# Binder edits against a probable chorismate pyruvate-lyase

The target is a probable chorismate pyruvate-lyase from Betaproteobacteria; the sequence shown may be one domain of it.

Target sequence: MRNLNRKAGAPDAGGWQARLDPAMGGYRPWLAETGSLTARIQRACPREAPFAVRLLNQGHGRPCADEYPVLPLRAARLVQVREVLLQSGSRPVVFAHTVALERGRRLLERAGGRSLGGLLFSDPLVLAGPHHYRCLNARDRLYRHALPWCGDTAPRRLWARRALFQRGRGLLLVTEVFLPAILDLNQP

Starting binder, a 64-residue minibinder and the first reference: MRRFESLFELLNYLIRRLGFSRSDALEAERKYRKYKKKGPEAAFFAIFLYVLEVQERRRRRRRR

The two are predicted to dock like this:
């Protein structure tokens, strides 16, 4: 019979955690990047497979179920959603999913076909919250959306990180799902 | 970009760099503590929404 610990607080809402986890393994240096992840990936790409961004989707959509606890309840209405791949040459290494509220659509439009993360990092007016981490599985929508980009690898789990960003009237929740191919890049 | 890992860092930035009054900073702290029960992400979100309110209030006063 398992005795649930009633004294300890529950894990962070939606299963996202603030702490880095030994189970992250080779993903840990990437998940823990406090600077520009875009720049780090770009530096790690070999000359024959340079950094690229591939826009998958941008438009109205619904937030994921585990995004509602950190967004206004009324954000259940249509929001702006942007999905991209960060790539080394043609190999995807990160699947990125962004929810934009308020005037955050303007930031998505400014990014165009470029890395949103790079745009945010270089902007001195951007405020960012701390990263939180989750080991995604088949029950998570973002796992299922990221899985087609994992090549022939069929991982049962994918590590992700997310953070809240504010710039002017724009609010963004950016989630980055780390794909197996990132482990083939040079470690910083 | 400025990333905040703690309430203290964020409140200090609001006062020193964004010019929040001490009363505005105390209200931001109150919102953080209210939403902390739902997790630290929700608490930061609540402060970020409050920052938008203060900035909008300042814009309206500038038009006068």

The structures are computed, and every effect described here is read from a structure prediction model's view of the interface, with no laboratory test behind it.

## Trial 1: p.Arg2Pro, p.Lys34Glu and p.Tyr50Ala

The thing to know about p.Arg2Pro, p.Lys34Glu and p.Tyr50Ala together is that they are predicted to weaken the interaction with the target by a large margin. The reference is unchanged. In it, Arg2 lies in the binder's N-terminal loop and pairs backbone to backbone with target Val126 and Ala128, while Lys34 (helix 2) and Tyr50 (helix 3) have no steady target contact. The variant's placement is too uncertain to compare contacts. Proline lacks a backbone N-H, so Pro2 may disturb the pairing, but the three edits are not separated.

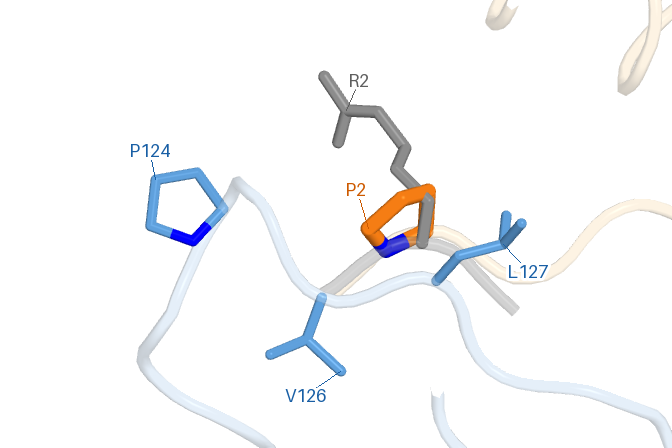
Close-up of p.Arg2Pro, with the old side chain in gray, the new one in orange and target residues Pro124, Val126 and Leu127 in blue. Throughout, dashed lines are the polar contacts of just the one model drawn; the text goes by what most predictions agree on, which may be fewer bonds.

## Trial 2: p.Gln55Glu

Against the reference, the p.Gln55Glu variant is predicted to win on affinity. It becomes the new reference. Residue 55 sits on helix 3 of the binder, where Gln55 makes only light contact with target Gln166 and Gly168. Glu55 has no steady contact at all. The edit stands alone, so the gain belongs to it, but the contacts do not explain it.

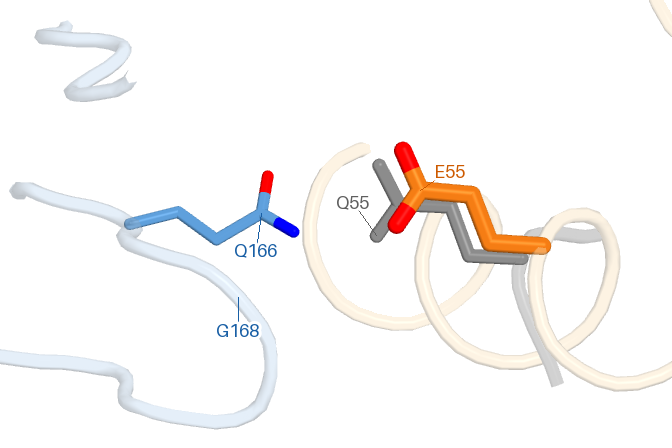
Close-up of p.Gln55Glu near target residues Gln166 and Gly168.

## Trial 3: p.Arg2Lys, p.Glu41Met and p.Leu49Arg

With p.Arg2Lys, p.Glu41Met and p.Leu49Arg introduced, the predicted affinity of the binder for the target falls. The reference stays in place. Lys2 keeps the backbone pairing with target Val126 and Ala128. On helix 3, Glu41 forms a salt bridge with target Arg162; Met41 replaces it with packing on Arg162, Ala163 and Leu164, and still covers Val70 and His132. Leu49 packs on target Pro72 and Leu171, whereas Arg49 only grazes them. A lost charge pair and a charged side chain on a nonpolar patch could both contribute, but this trial cannot apportion the loss.

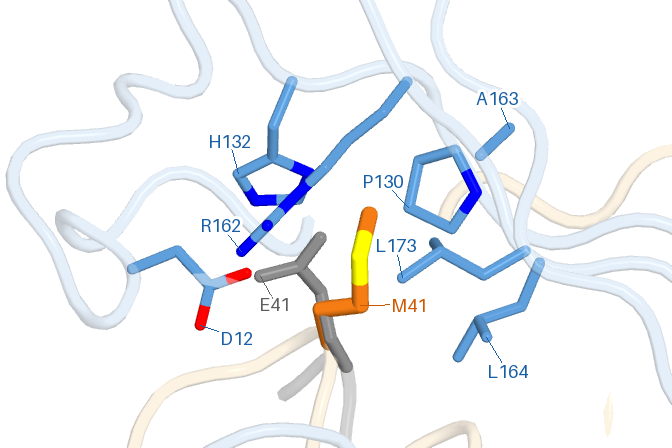
Close-up of p.Glu41Met, with target residues including Pro130, His132, Arg162 and Leu164.

## Trial 4: p.Met1Val, p.Arg3Ile and p.Phe48Gln

Once the p.Met1Val, p.Arg3Ile and p.Phe48Gln variant is considered, binding of the binder to the target is predicted to decrease greatly relative to the reference, which is kept. Met1 packs on target Leu120, Phe121, Val126, Ala128 and Phe165; the shorter Val1 keeps only Phe121 and Val126, and one of two backbone pairings. Ile3 packs on Phe121 but gives up Arg3's hydrogen bond to the backbone of Gly129. On helix 3, Phe48 fills a broad patch from Leu127 to Leu171. Gln48 packs on Leu164 alone, though its side chain gains a hydrogen bond to that residue's backbone. Lost nonpolar coverage is a likely cause, shared among the edits to an unknown degree.

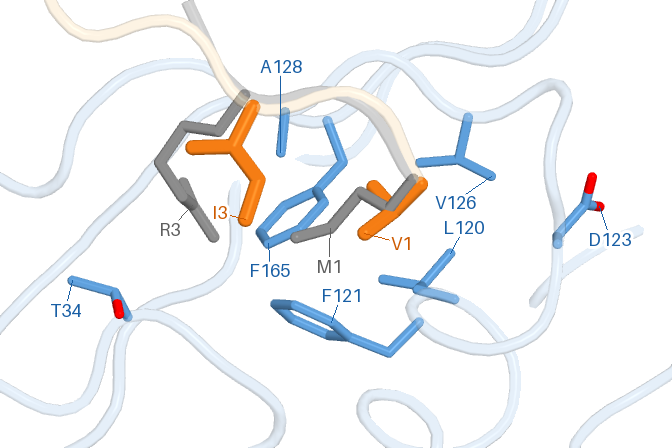
Close-up of p.Met1Val and p.Arg3Ile, with target residues including Leu120, Phe121, Val126 and Phe165.

## Trial 5: p.Arg2Lys, p.Leu52Ser and p.Glu55Asn

Entry for the p.Arg2Lys, p.Leu52Ser and p.Glu55Asn variant of this binder. Predicted verdict: improved binder. All three edits enter the reference. Lys2 again preserves the backbone pairing with target Val126 and Ala128. On helix 3, Leu52 packs on target Gln166, Arg169 and Leu171; Ser52 gives up the Leu171 contact, hydrogen-bonds to Gln166 and still packs on Arg169. Glu55 has no steady contact, while the side chain of Asn55 hydrogen-bonds to the backbone of Gly168. Small polar side chains may suit this polar stretch of the target, although the share of each edit is unknown.

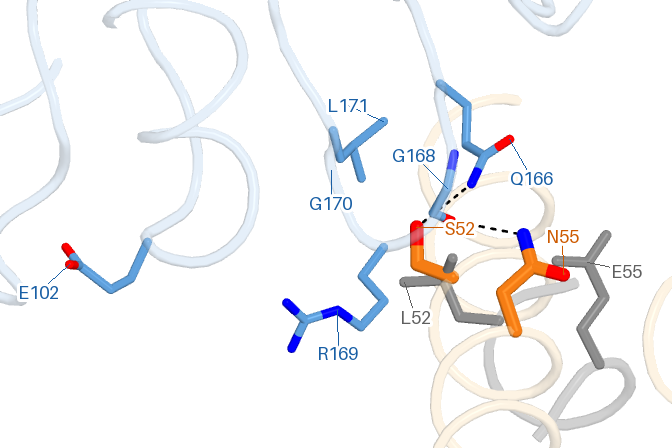
Close-up of p.Leu52Ser and p.Glu55Asn, with target residues including Gln166, Gly168, Arg169 and Leu171.

## Trial 6: p.Ile15Val, p.Leu49Glu and p.Ser52Glu

The thing to know about p.Ile15Val, p.Leu49Glu and p.Ser52Glu together is that they are predicted to weaken the interaction with the target. The reference does not move. Residue 15, on helix 1, has no steady target contact before or after. Leu49 packs on target Leu171, but Glu49 merely brushes Gln166. Glu52 packs on Gly168 and Arg169 while losing Ser52's hydrogen bond to Gln166. Placing a charge where a nonpolar side chain met Leu171 is a plausible cost, though the edits were made together.

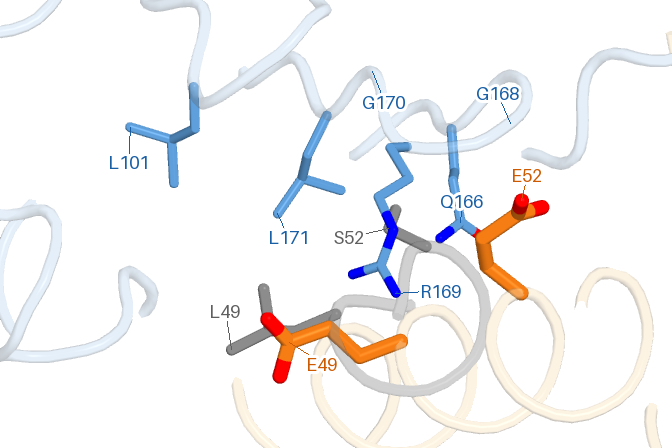
Close-up of p.Ser52Glu and p.Leu49Glu, with target residues including Gln166, Arg169 and Leu171.

## Trial 7: p.Arg3Glu, p.Phe45Leu and p.Arg59Met

Against the reference, the p.Arg3Glu, p.Phe45Leu and p.Arg59Met variant is predicted to lose heavily on affinity. It is set aside. Glu3 still packs on target Ala128 but lacks Arg3's hydrogen bond to the backbone of Gly129. On helix 3, Phe45 reaches Val70, Leu71, Pro72, Leu101, Leu164 and Leu171; Leu45 keeps only the first three. Met59 still packs on Arg169 and removes a like charge beside it. The smaller side chain at 45 may leave nonpolar surface uncovered, but the loss cannot be pinned on one edit.

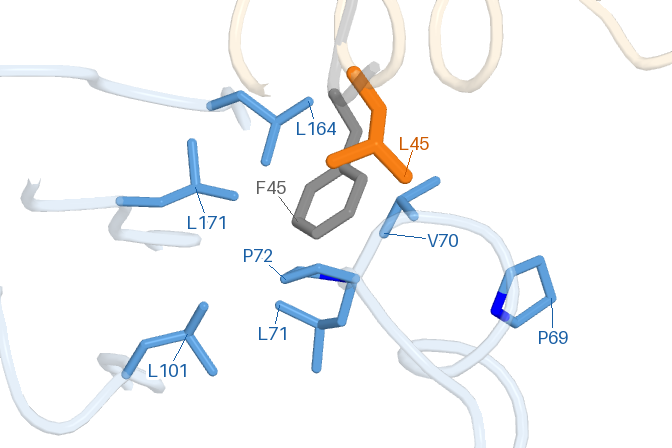
Close-up of p.Phe45Leu, with target residues including Val70, Pro72, Leu101, Leu164 and Leu171.

## Trial 8: p.Glu41Met

With p.Glu41Met introduced, the computed affinity of the binder for the target falls. The reference keeps Glu41. This time the edit is alone, so the loss is its own. Met41 packs on target Val70, His132, Arg162, Ala163 and Leu164, more residues than Glu41 touches, yet the salt bridge with Arg162 is gone. Nearby, Phe48 also stops packing on Phe165. The likely reading is that added nonpolar contact does not repay the lost charge pair.

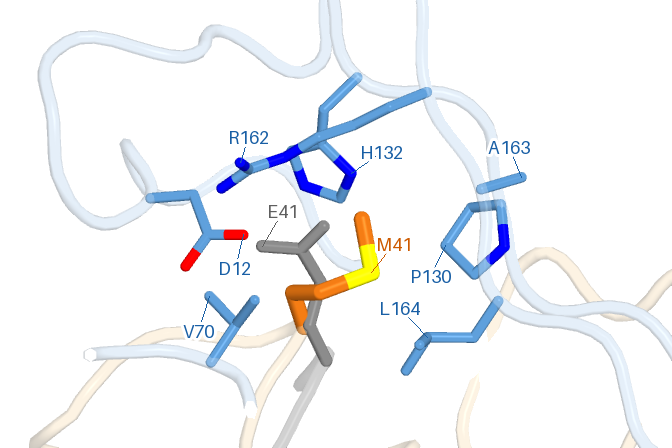
Close-up of p.Glu41Met, with target residues including Asp12, Val70, His132, Arg162 and Leu164.

## Trial 9: p.Val51His, p.Glu56Gln and p.Arg59Phe

Once the p.Val51His, p.Glu56Gln and p.Arg59Phe variant is considered, binding of the binder to the target is expected to decrease greatly relative to the reference, which remains. All three positions are on helix 3. In the reference, Val51 packs on target Gln166, Glu56 forms salt bridges with Arg103 and Arg169, and Arg59 packs on Arg169 despite the like charge. The model gives the variant no dependable placement, so its new contacts cannot be read. Gln56 is neutral and cannot form those salt bridges, which may matter, but the other two edits may matter too.

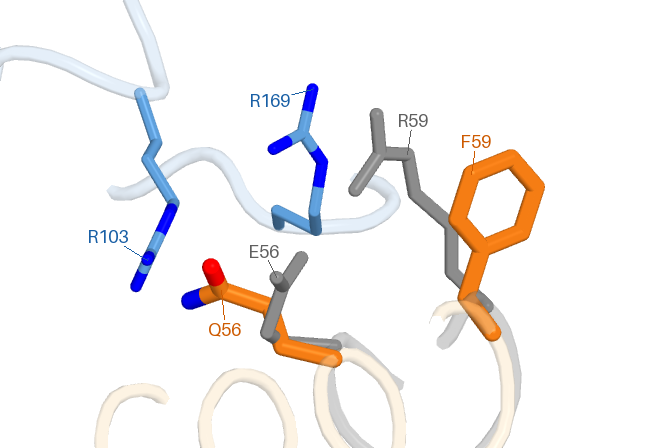
Close-up of p.Glu56Gln and p.Arg59Phe near target residues Arg103 and Arg169, with the variant laid onto the earlier design's pose.

## Trial 10: p.Lys36Tyr

Entry for the p.Lys36Tyr variant of this binder. Predicted verdict: equivalent binder. The edit is not carried forward. Lys36, on helix 2, has no steady target contact, and Tyr36 adds only a light touch on target Ala10. Leu49 also comes to pack on Glu102. A position this far out of the contact area probably has little influence on binding.

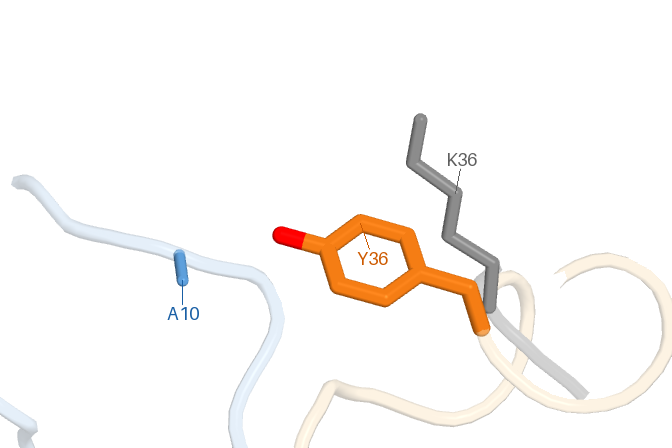
Close-up of p.Lys36Tyr near target residue Ala10.

## Trial 11: p.Glu5Ser, p.Ala42Gln and p.Phe45Thr

The thing to know about p.Glu5Ser, p.Ala42Gln and p.Phe45Thr together is that they are predicted to leave the interaction with the target about as it was. The reference stands. Ser5, in the N-terminal loop, barely reaches target Pro130, on which Glu5 packs. On helix 3, Gln42 gains packing on Pro69. Thr45 gives up most of Phe45's nonpolar contacts, keeping Pro72, while its side chain hydrogen-bonds to the backbone of Val70. Gains and losses may offset one another, so the trio does not show that Thr45 alone would be harmless.

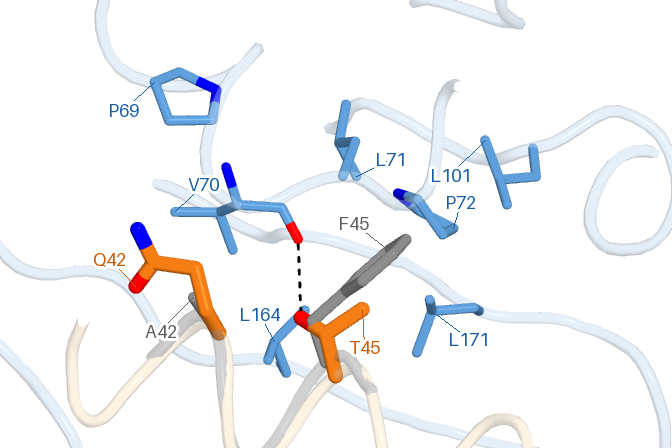
Close-up of p.Phe45Thr and p.Ala42Gln, with target residues including Pro69, Val70, Pro72 and Leu164.

## Trial 12: p.Glu41Ile

Against the reference, the p.Glu41Ile variant is predicted to lose on affinity. Glu41 is retained. Ile41 packs on target Asp12, Val70, Arg162 and Leu173, but it cannot form the salt bridge with Arg162, and it loses the contact with His132. Phe48 also stops packing on Gly129 and Phe165. As with Met41, the missing negative charge is the probable reason.

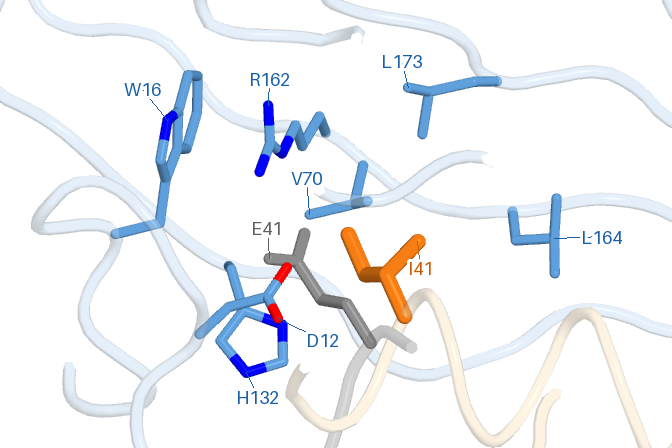
Close-up of p.Glu41Ile, with target residues including Asp12, Val70, His132, Arg162 and Leu173.

## Trial 13: p.Pro40Leu, p.Glu41Gln and p.Phe48Ser

With p.Pro40Leu, p.Glu41Gln and p.Phe48Ser introduced, the modelled affinity of the binder for the target falls a long way. The reference is untouched. In it, Pro40 brushes target His132, Glu41 pairs with Arg162, and Phe48 covers the patch from Leu127 to Leu171. The variant has no trustworthy placement to compare. Gln41 lacks the charge for a salt bridge and Ser48 is far smaller than phenylalanine; either could hurt, and the trial does not say which dominates.

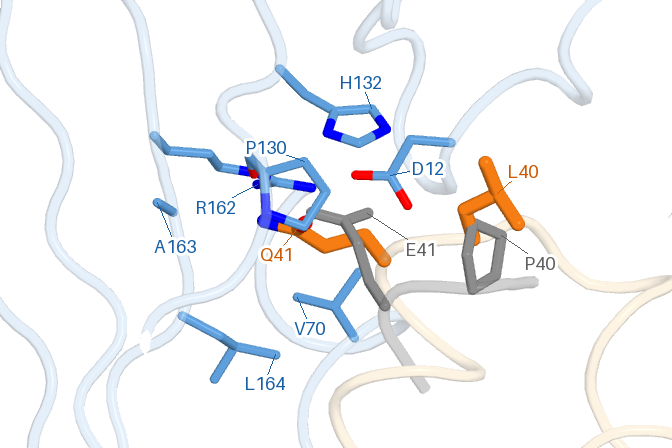
Close-up of p.Glu41Gln and p.Pro40Leu, with target residues including Asp12, His132, Arg162 and Leu164.

## Trial 14: p.Phe48Tyr

Once the p.Phe48Tyr variant is considered, binding of the binder to the target is predicted to decrease greatly relative to the reference, which keeps Phe48. The edit is alone and adds little more than a hydroxyl group. Tyr48 still packs on target Leu127, Ala128, Leu164 and Gln166, and its side chain hydrogen-bonds to the backbone of Ala128, but contacts with Gly129, Phe165 and Leu171 are lost. So is Ser52's hydrogen bond to Gln166. The added polar group probably fits poorly in a largely nonpolar site.

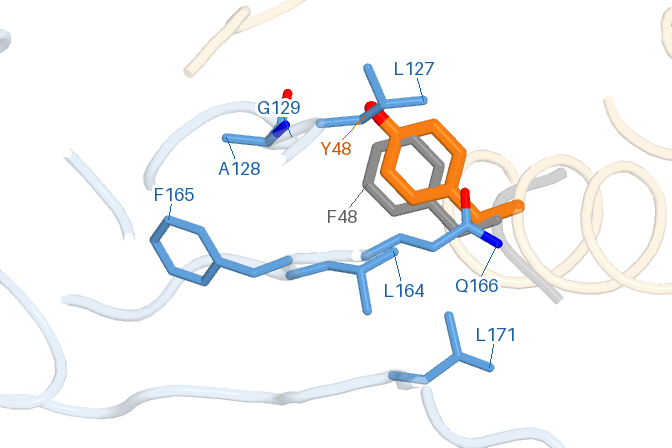
Close-up of p.Phe48Tyr, with target residues including Leu127, Ala128, Leu164, Phe165 and Leu171.

## Trial 15: p.Leu14Ala, p.Ala42His and p.Glu56Gln

Entry for the p.Leu14Ala, p.Ala42His and p.Glu56Gln variant of this binder. Predicted verdict: impaired binder, by a wide margin. The reference holds. Leu14, on helix 1, only grazes target Leu127, and Ala14 loses even that. His42 gains packing on Pro69 and Val70 and a side-chain hydrogen bond to the backbone of Pro69. Gln56 still packs on Arg169, but the salt bridges with Arg103 and Arg169 are gone. That loss of charge pairing is a reasonable suspect, not an isolated cause.

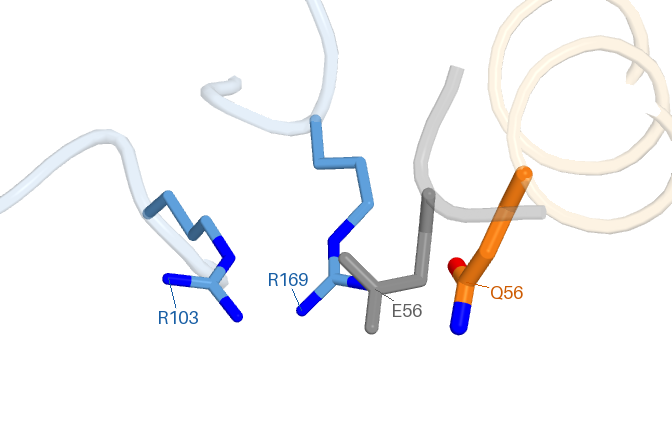
Close-up of p.Glu56Gln near target residues Arg103 and Arg169.

## The overall best design

The best predicted design is the variant from Trial 5. It differs from the starting binder by p.Arg2Lys, p.Leu52Ser and p.Gln55Asn.

Final binder sequence: MKRFESLFELLNYLIRRLGFSRSDALEAERKYRKYKKKGPEAAFFAIFLYVSEVNERRRRRRRR

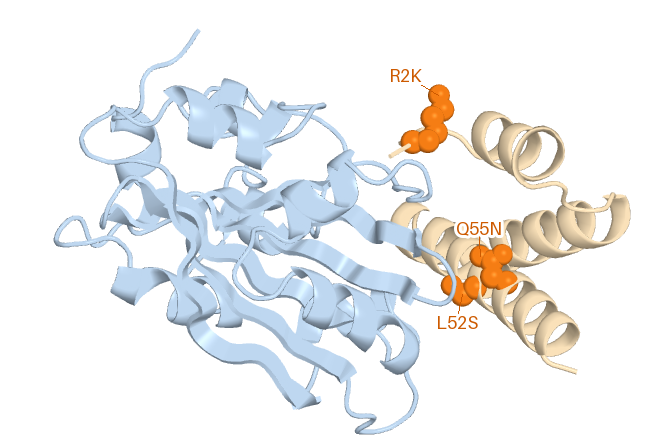
The whole final complex, with the target in pale blue, the binder in pale orange and the side chains that differ from the start as orange spheres.

## What this target wants from a binder

The predictions favor a large, purely nonpolar aromatic at position 48, set against target Leu127, Ala128, Leu164, Phe165 and Leu171. Tyrosine alone is costly there, and the variants carrying glutamine or serine also fall far behind.

They favor a negative charge at position 41, facing target Arg162. Methionine and isoleucine each lose when tested alone, even though they gain other contacts. Glu56 probably plays a similar role toward Arg103 and Arg169, since both variants with Gln56 do much worse, but always alongside other edits.

Near target Gln166 and Gly168, small polar side chains at positions 52 and 55 are favored as part of a winning combination. Glu55 also improves on Gln55 by itself, for reasons the contacts leave open. At position 49, leucine against Leu171 looks preferable to a charged residue, again judged only from combinations.

The N-terminal loop appears to work through its backbone pairing with target Phe121, Asp123, Val126 and Ala128. Lysine at position 2 keeps its part of that pairing, while proline there is best avoided as a precaution. Met1 and Arg3 are sensibly kept, though neither was tested alone. Position 45 remains open: phenylalanine covers the most nonpolar surface, yet a combination with threonine holds level while one with leucine loses heavily. Position 36 tolerates change but offers little to gain.